Mutating a nanobody against a RusA family endonuclease

We begin with a 121-residue nanobody, modelled against a surface made mostly of loops on its target, a RusA family crossover junction endodeoxyribonuclease from Oxalobacteraceae.

Here is the nanobody: QVQLVESGGGLVQAGGSLRLSCAASGFTYGINAMAWYRQAPGKEREWVAAINSRTGSARYADSVKGRFTISRDNAKNTVYLQMNSLKPEDTAVYYCNVVVDLPSGYYRNYWGQGTQVTVSA

And here is the target: MITLTLPIPPTINHYYGQRPRGGQYIKPAGIAFRVAVAEIVAAAQVEPLLGRVSLFAAIHPADRRRQDIDNRAKSLQDALTAAGVWLDDEQIDELHLVRREVVRRGLVRIVITEMKEAA

Predicted starting complex, target first:
């Protein structure tokens, strides 16, 4: 079981941009978030999970503005994948998103659970 | 009966290359991932590289990035570790690991018996 506190993920539209000739690029907010997640994951010295996983995310918004609960989920998953918590987010069988109370500057608290190893 | 057969270990001079193979047979369930671990004398087993069998996404430990490449032949259920620019600190027993999804929502690890890699100065 892995428990981390991360900066609030940017919404997907602030994480990725679109090139005029097609294809995606990562916007400055996305780059900043990826770097922050990579540093936190590296400090935890986590080897990649190789089995099926459940991701729980408690999202603490920075303010009371209306936001869809899932607008930050893809950014979160992509940054965790880039940080090497798992090999590929295809490994995620369960995704639990909850909105929690506003916290200054926002944050997300995550719990990652690997499925049990058989005896 | 599940079997993992590792090969390709040996003695090599620093700067040299080796290719490890692990042939997997007897699996009745889907393989989720295949990996290489290593253990040097007096140290804990450490992860080296892994590949997702469904997507081909690969990851490497920082100590081997740019020098080692993991690959898989899905038709043969065989995983390879191409090790280039070998260093004395790469000396270890290398273990093949296969992670299998079970119908119950559990997973199972299978381990090879290991192959020795020795890198001389």
């Amino acid at each position: 079981m892995i428990t981390l506190t991360l900066p609030i993920p940017p919404t997907i539209n602030h994480y990725y941009g679109q090139r005029p000739r097609g294809g995606q690029y990562i916007k400055p907010a996305g780059i900043a978030f990826r770097v922050a997640v990579a540093e936190i994951v590296a400090a935890a010295q986590v080897e990649p999970l190789l089995g099926r996983v459940s991701l729980f995310a408690a999202i603490h918004p920075a303010d009371r503005r209306r936001q869809d609960i899932d607008n930050r989920a893809k950014s979160l998953q992509d940054a965790l994948t880039a940080a090497g918590v798992w090999l590929d987010d295809e490994q995620i069988d369960e995704l639990h998103l909850v909105r929690r109370e506003v916290v200054r500057r926002g944050l997300v608290r995550i719990v990652i659970t690997e499925m049990k190893e058989a005896a | 009966q599940v079997q993992l057969v590792e090969s390709g270990g040996g003695l090599v001079q620093a700067g040299g290359s080796l290719r490890l193979s692990c042939a997997a047979s007897g699996f009745t369930y889907g393989i989720n991932a295949m990996a290489w671990y290593r253990q040097a004398p007096g140290k804990e087993r450490e992860w080296v590289a892994a590949i997702n069998s469904r997507t081909g996404s690969a990851r490497y430990a920082d100590s081997v990035k740019g020098r080692f490449t993991i690959s898989r032949d899905n038709a043969k259920n065989t995983v390879y570790l191409q090790m280039n620019s070998l260093k004395p600190e790469d000396t270890a027993v290398y273990y093949c690991n296969v992670v299998v999804d079970l119908p119950s929502g559990y997973y199972r690890n299978y381990w090879g018996q290991g192959t020795q890699v020795t890198v001389s100065a």

Numbering runs sequentially along each chain, with no antibody scheme, and residues belong to the nanobody unless I assign them to the target. Ala33, Ala50 and Val99 gather around target Leu50, while Ala50, Asn52 and Arg59 lie against target Leu87. Framework Trp47 rests on target Glu47 and Pro48. Asn32, in CDR1, hydrogen-bonds to target Arg52, CDR2 reaches the target's acidic Asp88 and Glu90, and CDR3 runs along the target's C-terminal tail.

All the structures and outcomes I describe are computed predictions, untested by experiment. We compare each mutant with the template, meaning the best design so far, and its mutations carry forward only when I say so.

1. We set p.Asn52Gln + p.Tyr106Phe against the template, and its predicted binding is inferior. In the template, Asn52 touches target Leu87 and hydrogen-bonds to target Glu90, while Tyr106 lies on target Lys116 and Ala118. Glutamine moves the amide one carbon outward, and phenylalanine drops a hydroxyl. The mutant cannot be placed reliably, so we cannot see which matters.

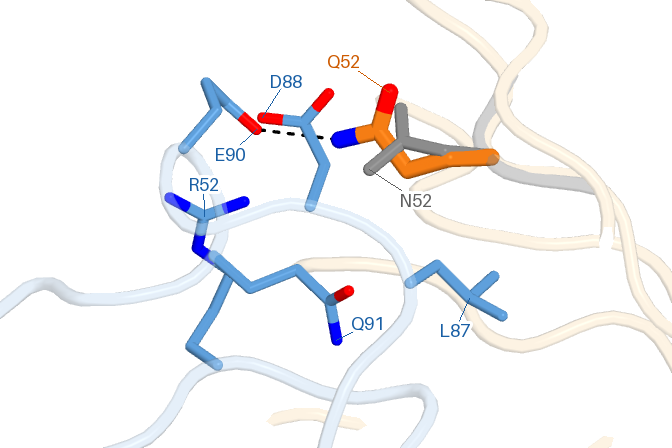
Here is p.Asn52Gln near target Leu87, Asp88 and Glu90, with the old side chain gray, the new one orange and target residues blue. The close-ups each come from a single predicted structure, whose polar contacts are dashed; the description keeps to bonds found in a majority of the models.

2. p.Asn52Leu + p.Asp101Arg yields a binder predicted to grip far less firmly than the template. No trustworthy pose emerges, so we reason from the old contacts. Leucine cannot make asparagine's hydrogen bond to target Glu90, and arginine at 101 puts a positive charge where aspartate meets target Arg52. Either could be costly.

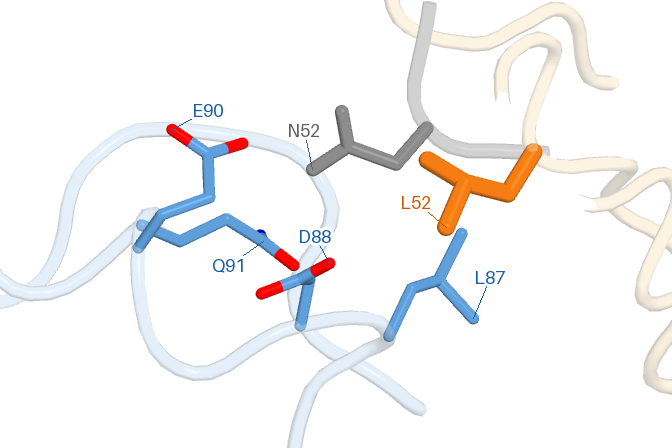
We see p.Asn52Leu beside target Leu87, Asp88, Glu90 and Gln91.

3. p.Arg54Lys + p.Tyr107Val may leave the nanobody about as potent a binder as the template, by prediction. Lys54 still touches target Glu90 but lacks arginine's salt bridge. Val107 gives up the ring's packing along the tail, yet keeps the main-chain hydrogen bonds to target Lys116 and Ala118. Such bonds need no particular side chain, and may suffice in this arrangement.

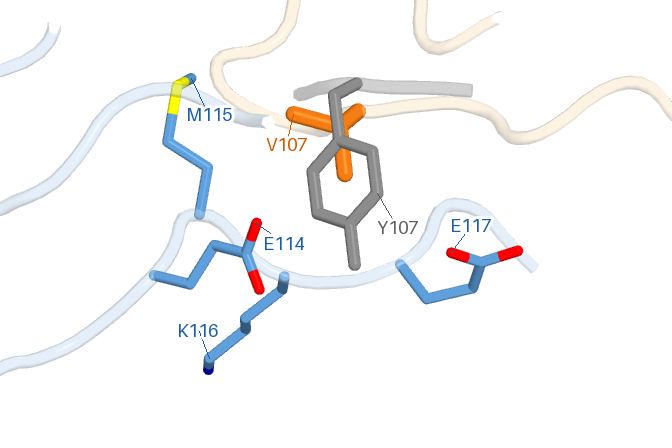
This is p.Tyr107Val alongside target Glu114 through Glu117.

4. Next is p.Val99Thr + p.Arg108Lys. The predicted verdict is a loss. Thr99 meets target Leu50 as valine does, and Lys108 keeps arginine's hydrogen bond to the backbone of target Ala119, so the contacts do not explain it. Possibly a hydroxyl is a poorer neighbour for leucine than the methyl it replaces.

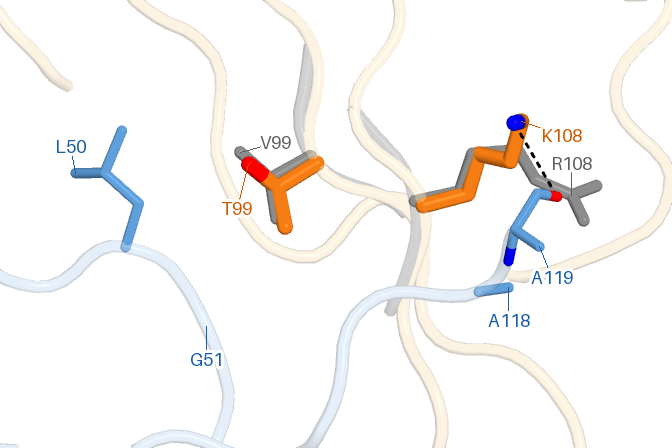
Here are p.Val99Thr + p.Arg108Lys with target Leu50, Gly51, Ala118 and Ala119.

5. Set against the template, p.Asn32Ser + p.Asn52Ser shows far superior predicted binding, and becomes our new template. Ser32 gives up hydrogen bonds to target Arg52 and the backbone of target Leu50, and only grazes that leucine. Ser52 stays on target Leu87 but releases target Glu90. Meanwhile Arg54 moves away from the like charge of target Arg52 and switches its salt bridge to target Asp88, which loses its bond to Thr55. Tyr107 gains packing on target Gly51 and Arg52. Perhaps the smaller side chains let the loops settle better, though we cannot divide the credit.

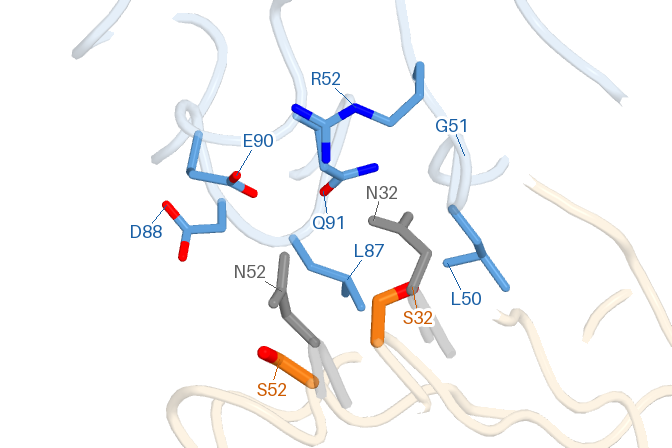
We see p.Asn32Ser + p.Asn52Ser with target Leu50, Arg52, Leu87 and Glu90.

6. p.Arg54Lys + p.Tyr107Gln gives a binder expected to hold less firmly than this new template. Position 54 trades its salt bridge with target Asp88 for simple contact with target Glu90. Gln107 stays on target Gly51 and Arg52, but loses tyrosine's hydrogen bond to target Glu114 and its packing on the tail, where the backbone pairing slips by one residue. Asn109 also releases target Glu117. New contacts from Ala33 and Thr55 apparently do not compensate.

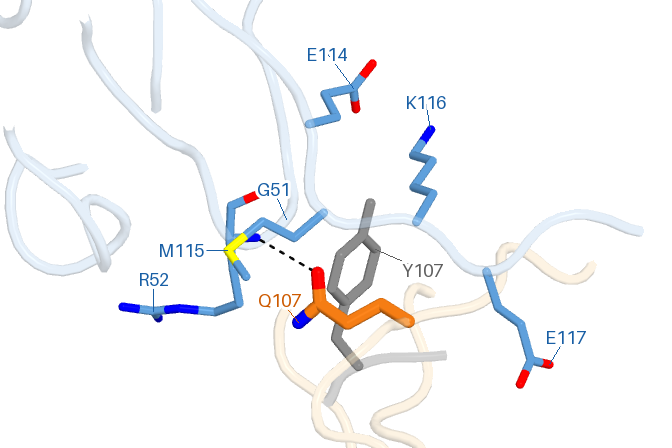
This is p.Tyr107Gln among target Gly51, Arg52 and Glu114 through Glu117.

7. p.Ser57Pro + p.Arg59Leu is predicted to make binding far less potent. Ser57 only brushes target Leu87, and proline finds no lasting contact. Leu59 touches target Pro48 and Leu87, but cannot reproduce arginine's hydrogen bond to the backbone of target Thr81. The nanobody shifts, and Ala50 leaves target Leu87. The missing bond or proline's constraint on the backbone could be responsible.

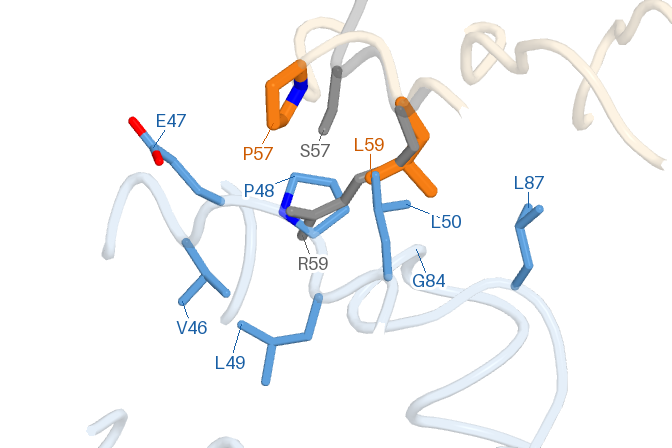
Here are p.Ser57Pro + p.Arg59Leu near target Pro48, Gly84 and Leu87, with the old binder laid onto the new pose.

8. For p.Ala50His + p.Asn97Phe, the computed verdict is a large loss. Ala50 sits against target Leu50 and Leu87, and Asn97 just reaches the first of these. The mutant has no dependable pose, but two rings may well overcrowd that hydrophobic patch.

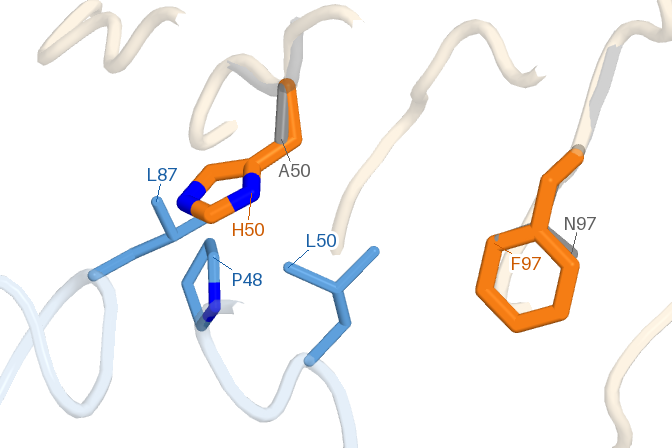
We see p.Ala50His + p.Asn97Phe laid onto the template's pose, by target Pro48, Leu50 and Leu87.

9. We compare p.Tyr107Ala + p.Arg108Val with the template and find its modelled binding far inferior. Tyr107 spans from target Gly51 and Arg52 to the tail, and Arg108 rests on target Ala118. The new placement is uncertain. Alanine's methyl presumably cannot fill the ring's space, while valine removes both reach and charge next door.

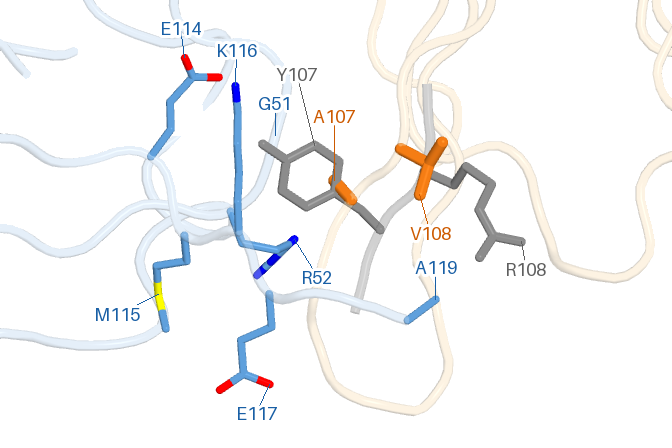
These are p.Tyr107Ala + p.Arg108Val with target Gly51, Arg52 and Glu114 through Glu117.

10. p.Ser32Asp + p.Tyr107Thr yields a far weaker predicted grip. Unlike serine, Asp32 forms a salt bridge with target Arg52. Thr107 bonds to the target backbone, but of tyrosine's packing partners it keeps only target Gly51. Arg54 returns to the neighbourhood of target Arg52, and Asn109 lets go of target Glu117. So a new salt bridge does not guarantee a better design.

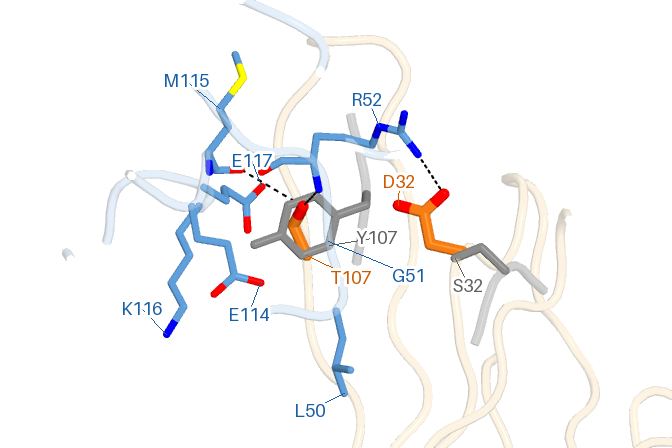
Here are p.Ser32Asp + p.Tyr107Thr near target Gly51, Arg52 and Met115.

11. p.Tyr106Val + p.Arg108Tyr may render the binder far less potent, according to the prediction. Both positions still touch target Ala118, but Val106 no longer covers target Lys116, and Tyr107 loses its backbone pairing with that lysine. A loosened tail could explain the result, even though Asp101 gains a salt bridge to target Arg52.

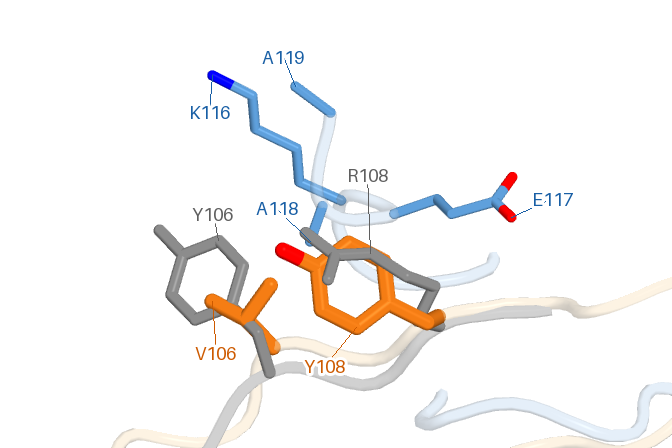
We see p.Tyr106Val + p.Arg108Tyr along target Lys116 through Ala119.

12. Now take p.Ala58Thr + p.Tyr107Thr. The verdict is a predicted loss. Neither residue at 58 makes lasting contact with the target. Thr107 touches target Gly51 and Arg52 and pairs with the tail's backbone, but lacks tyrosine's packing there and its bond to target Glu114. Asn109 again releases target Glu117. The missing ring is the likelier cause, though it is not tested alone.

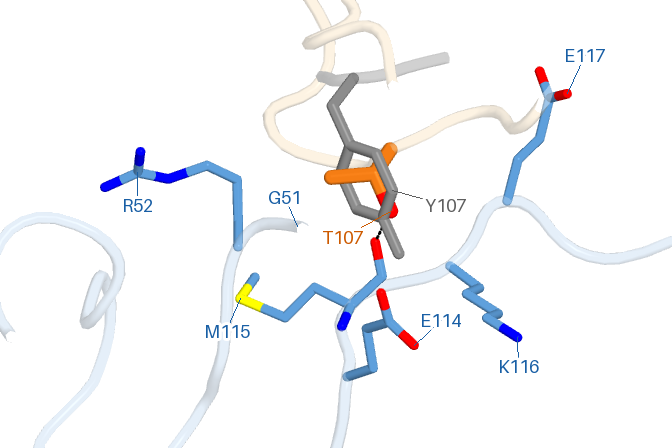
This is p.Tyr107Thr beside target Gly51, Arg52 and Glu114 through Glu117.

13. Against the template, the computed binding of p.Ala33Gly + p.Val99Leu is far inferior. Ala33 lightly touches target Leu50 and Leu87, and Val99 sits on the former. With no reliable structure for the mutant, I can only suggest that glycine loosens CDR1 or that leucine is too long for the space.

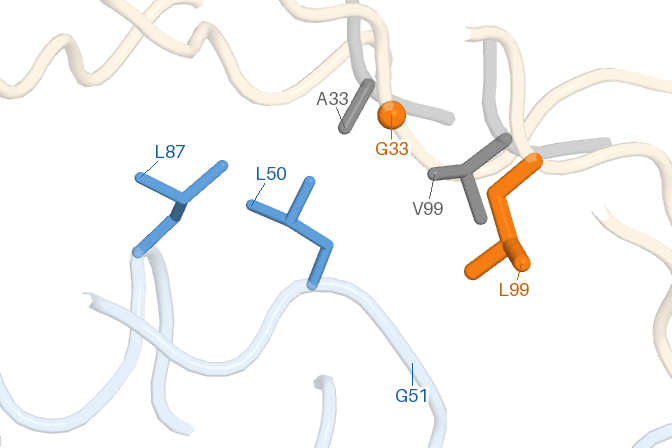
Here are p.Ala33Gly + p.Val99Leu with target Leu50, Gly51 and Leu87.

14. p.Thr55Ala + p.Val99Leu produces a binder expected to grip far less firmly, again without a settled pose. Thr55 only skims target Asp88, so alanine seems to remove little. Two large losses now share Leu99, which suggests, without proving, that it fits poorly against target Leu50.

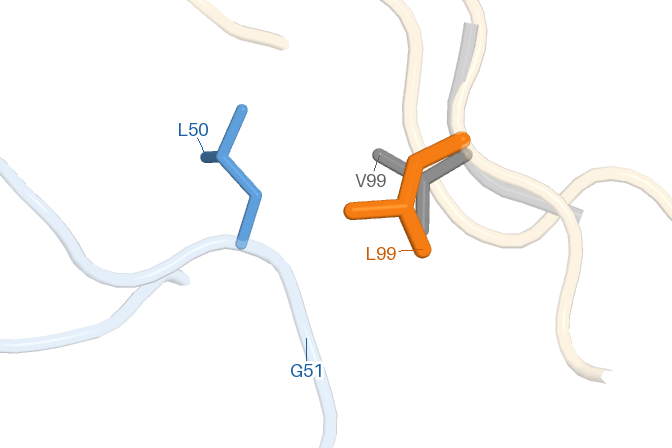
We see p.Val99Leu next to target Leu50 and Gly51.

15. p.Ala58Thr + p.Asn109Asp is predicted to render the binder more potent, and this mutant becomes the template. Position 109 exchanges a hydrogen bond to target Glu117 for a salt bridge with target Lys116. Arg59 adds a bond to the backbone of target Trp86, and Arg54 switches back to target Glu90. Ala50 leaves target Leu50, and Tyr107 now pairs with target Met115 and Glu117. The new charge pair is a plausible cause, but Thr58, still without steady contact, could help indirectly.

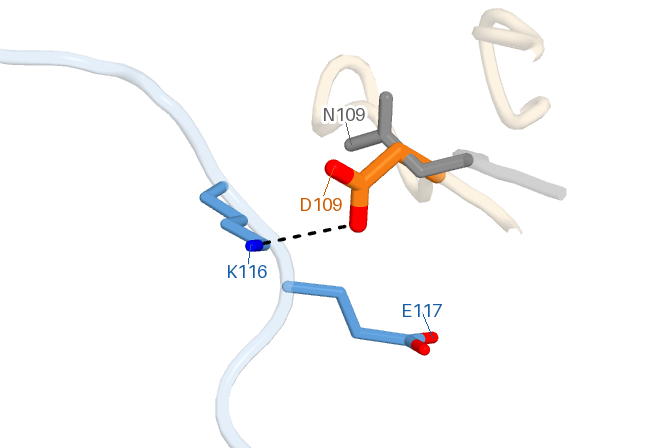
This is p.Asn109Asp with target Lys116 and Glu117.

16. For p.Val99Ile + p.Tyr107Glu, the modelled verdict is a loss. Ile99 keeps target Leu50 and also reaches target Gly51. Glu107 preserves the backbone pairing but loses the ring's packing on target Glu114, Met115 and Lys116, and its charge may be unwelcome near that glutamate. Elsewhere, Ser52 leaves target Leu87, Asp101 leaves target Arg52, and Arg54 loses its salt bridge.

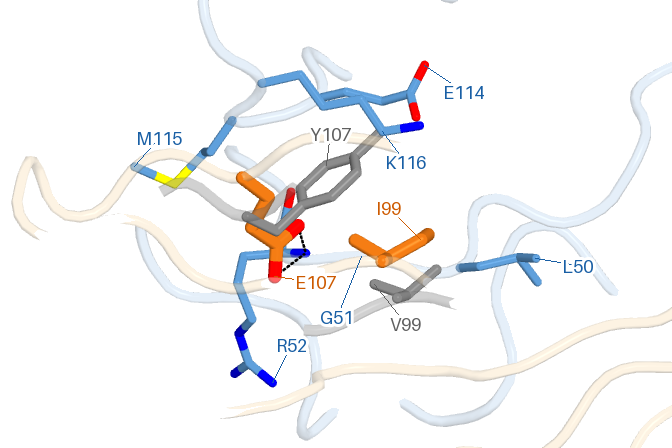
Here are p.Val99Ile + p.Tyr107Glu by target Leu50 through Arg52 and Glu114 through Lys116.

17. We set p.Arg54His + p.Arg108Tyr against the template, and predicted binding comes out inferior. His54 still touches target Glu90, and Tyr108 just grazes target Glu117, but both arginine salt bridges to those residues are gone. Largely neutral rings probably serve these acids less well, despite a new hydrogen bond from Ser57 to target Asp88.

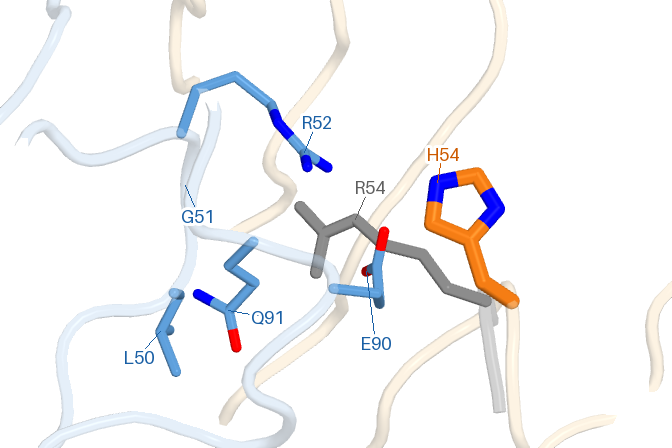
We see p.Arg54His near target Arg52, Glu90 and Gln91.

18. p.Thr55Ser + p.Tyr107Trp yields a binder predicted to grip about as firmly as the template, which we keep. Ser55 hydrogen-bonds to target Asp88, which threonine hardly reaches. Trp107 covers the same residues as tyrosine, replacing the bond to target Glu114 with bonds to the backbone of target Arg52 and Met115. Another large aromatic appears able to do this job.

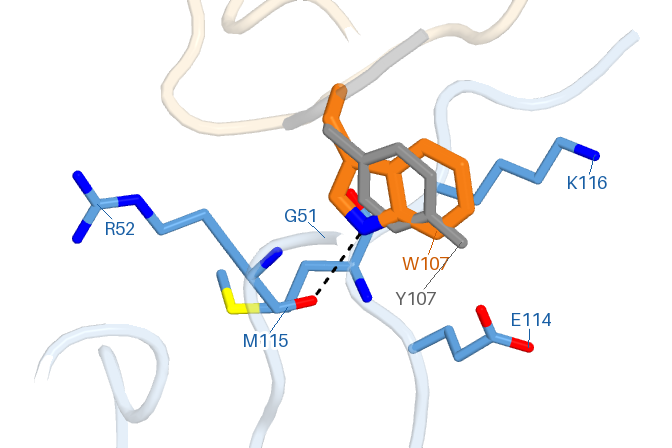
This is p.Tyr107Trp among target Gly51, Arg52 and Glu114 through Lys116.

19. p.Ile51Tyr + p.Tyr107Asp is expected to make the binder less potent than the template. Position 51 has only glancing contact with target Leu87, before and after. Asp107 keeps target Gly51 and the backbone pairing, but loses the packing on target Arg52 and the tail. A short acid seems a poor substitute for the ring, although Tyr51 may contribute too.

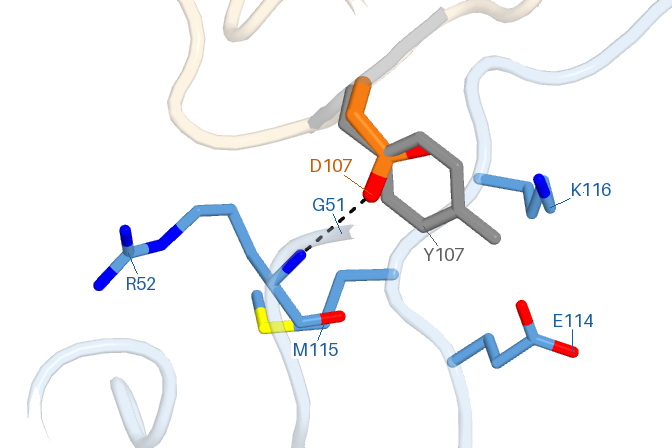
Here is p.Tyr107Asp with target Gly51, Arg52 and Glu114 through Lys116.

Our best design is therefore mutant 15, carrying p.Asn32Ser + p.Asn52Ser + p.Ala58Thr + p.Asn109Asp. It is predicted to bind far better than the starting nanobody, and its interface is modelled with confidence.

Here is its sequence: QVQLVESGGGLVQAGGSLRLSCAASGFTYGISAMAWYRQAPGKEREWVAAISSRTGSTRYADSVKGRFTISRDNAKNTVYLQMNSLKPEDTAVYYCNVVVDLPSGYYRDYWGQGTQVTVSA

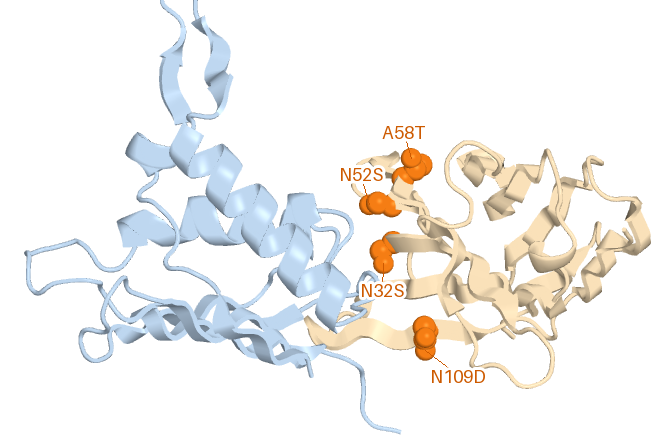
The whole final complex shows the target in pale blue and the nanobody in pale orange, with side chains that differ from the start as orange spheres.

So what does this target want? Around its Leu50 and Leu87, the predictions favor compact side chains: alanine at 50, valine at 99, and serine at 52 together with serine at 32. Framework Tyr37 and Trp47 add aromatic packing on target Leu50 and Pro48 respectively, and the long Arg59 reaches the backbone of target Thr81 and Trp86.

Along the target's tail, they favor backbone pairing supported by aromatic rings, with tyrosine at 106 and tyrosine or perhaps tryptophan at 107. Around that packing they favor complementary charges: Arg54 for target Glu90, Asp101 for target Arg52, Arg108 for target Glu117, and Asp109, which arrives with Thr58, for target Lys116.

The predictions argue against bulk at 50 and 97, glutamine or leucine at 52, replacing Val99, especially with leucine, and giving up Arg59 or those charge pairs. At 107, valine is tolerated in the starting design, but once the ring also reaches target Gly51 and Arg52, every mutant with a nonaromatic residue there fares worse. Because the mutations all come in pairs, each of these preferences remains an inference.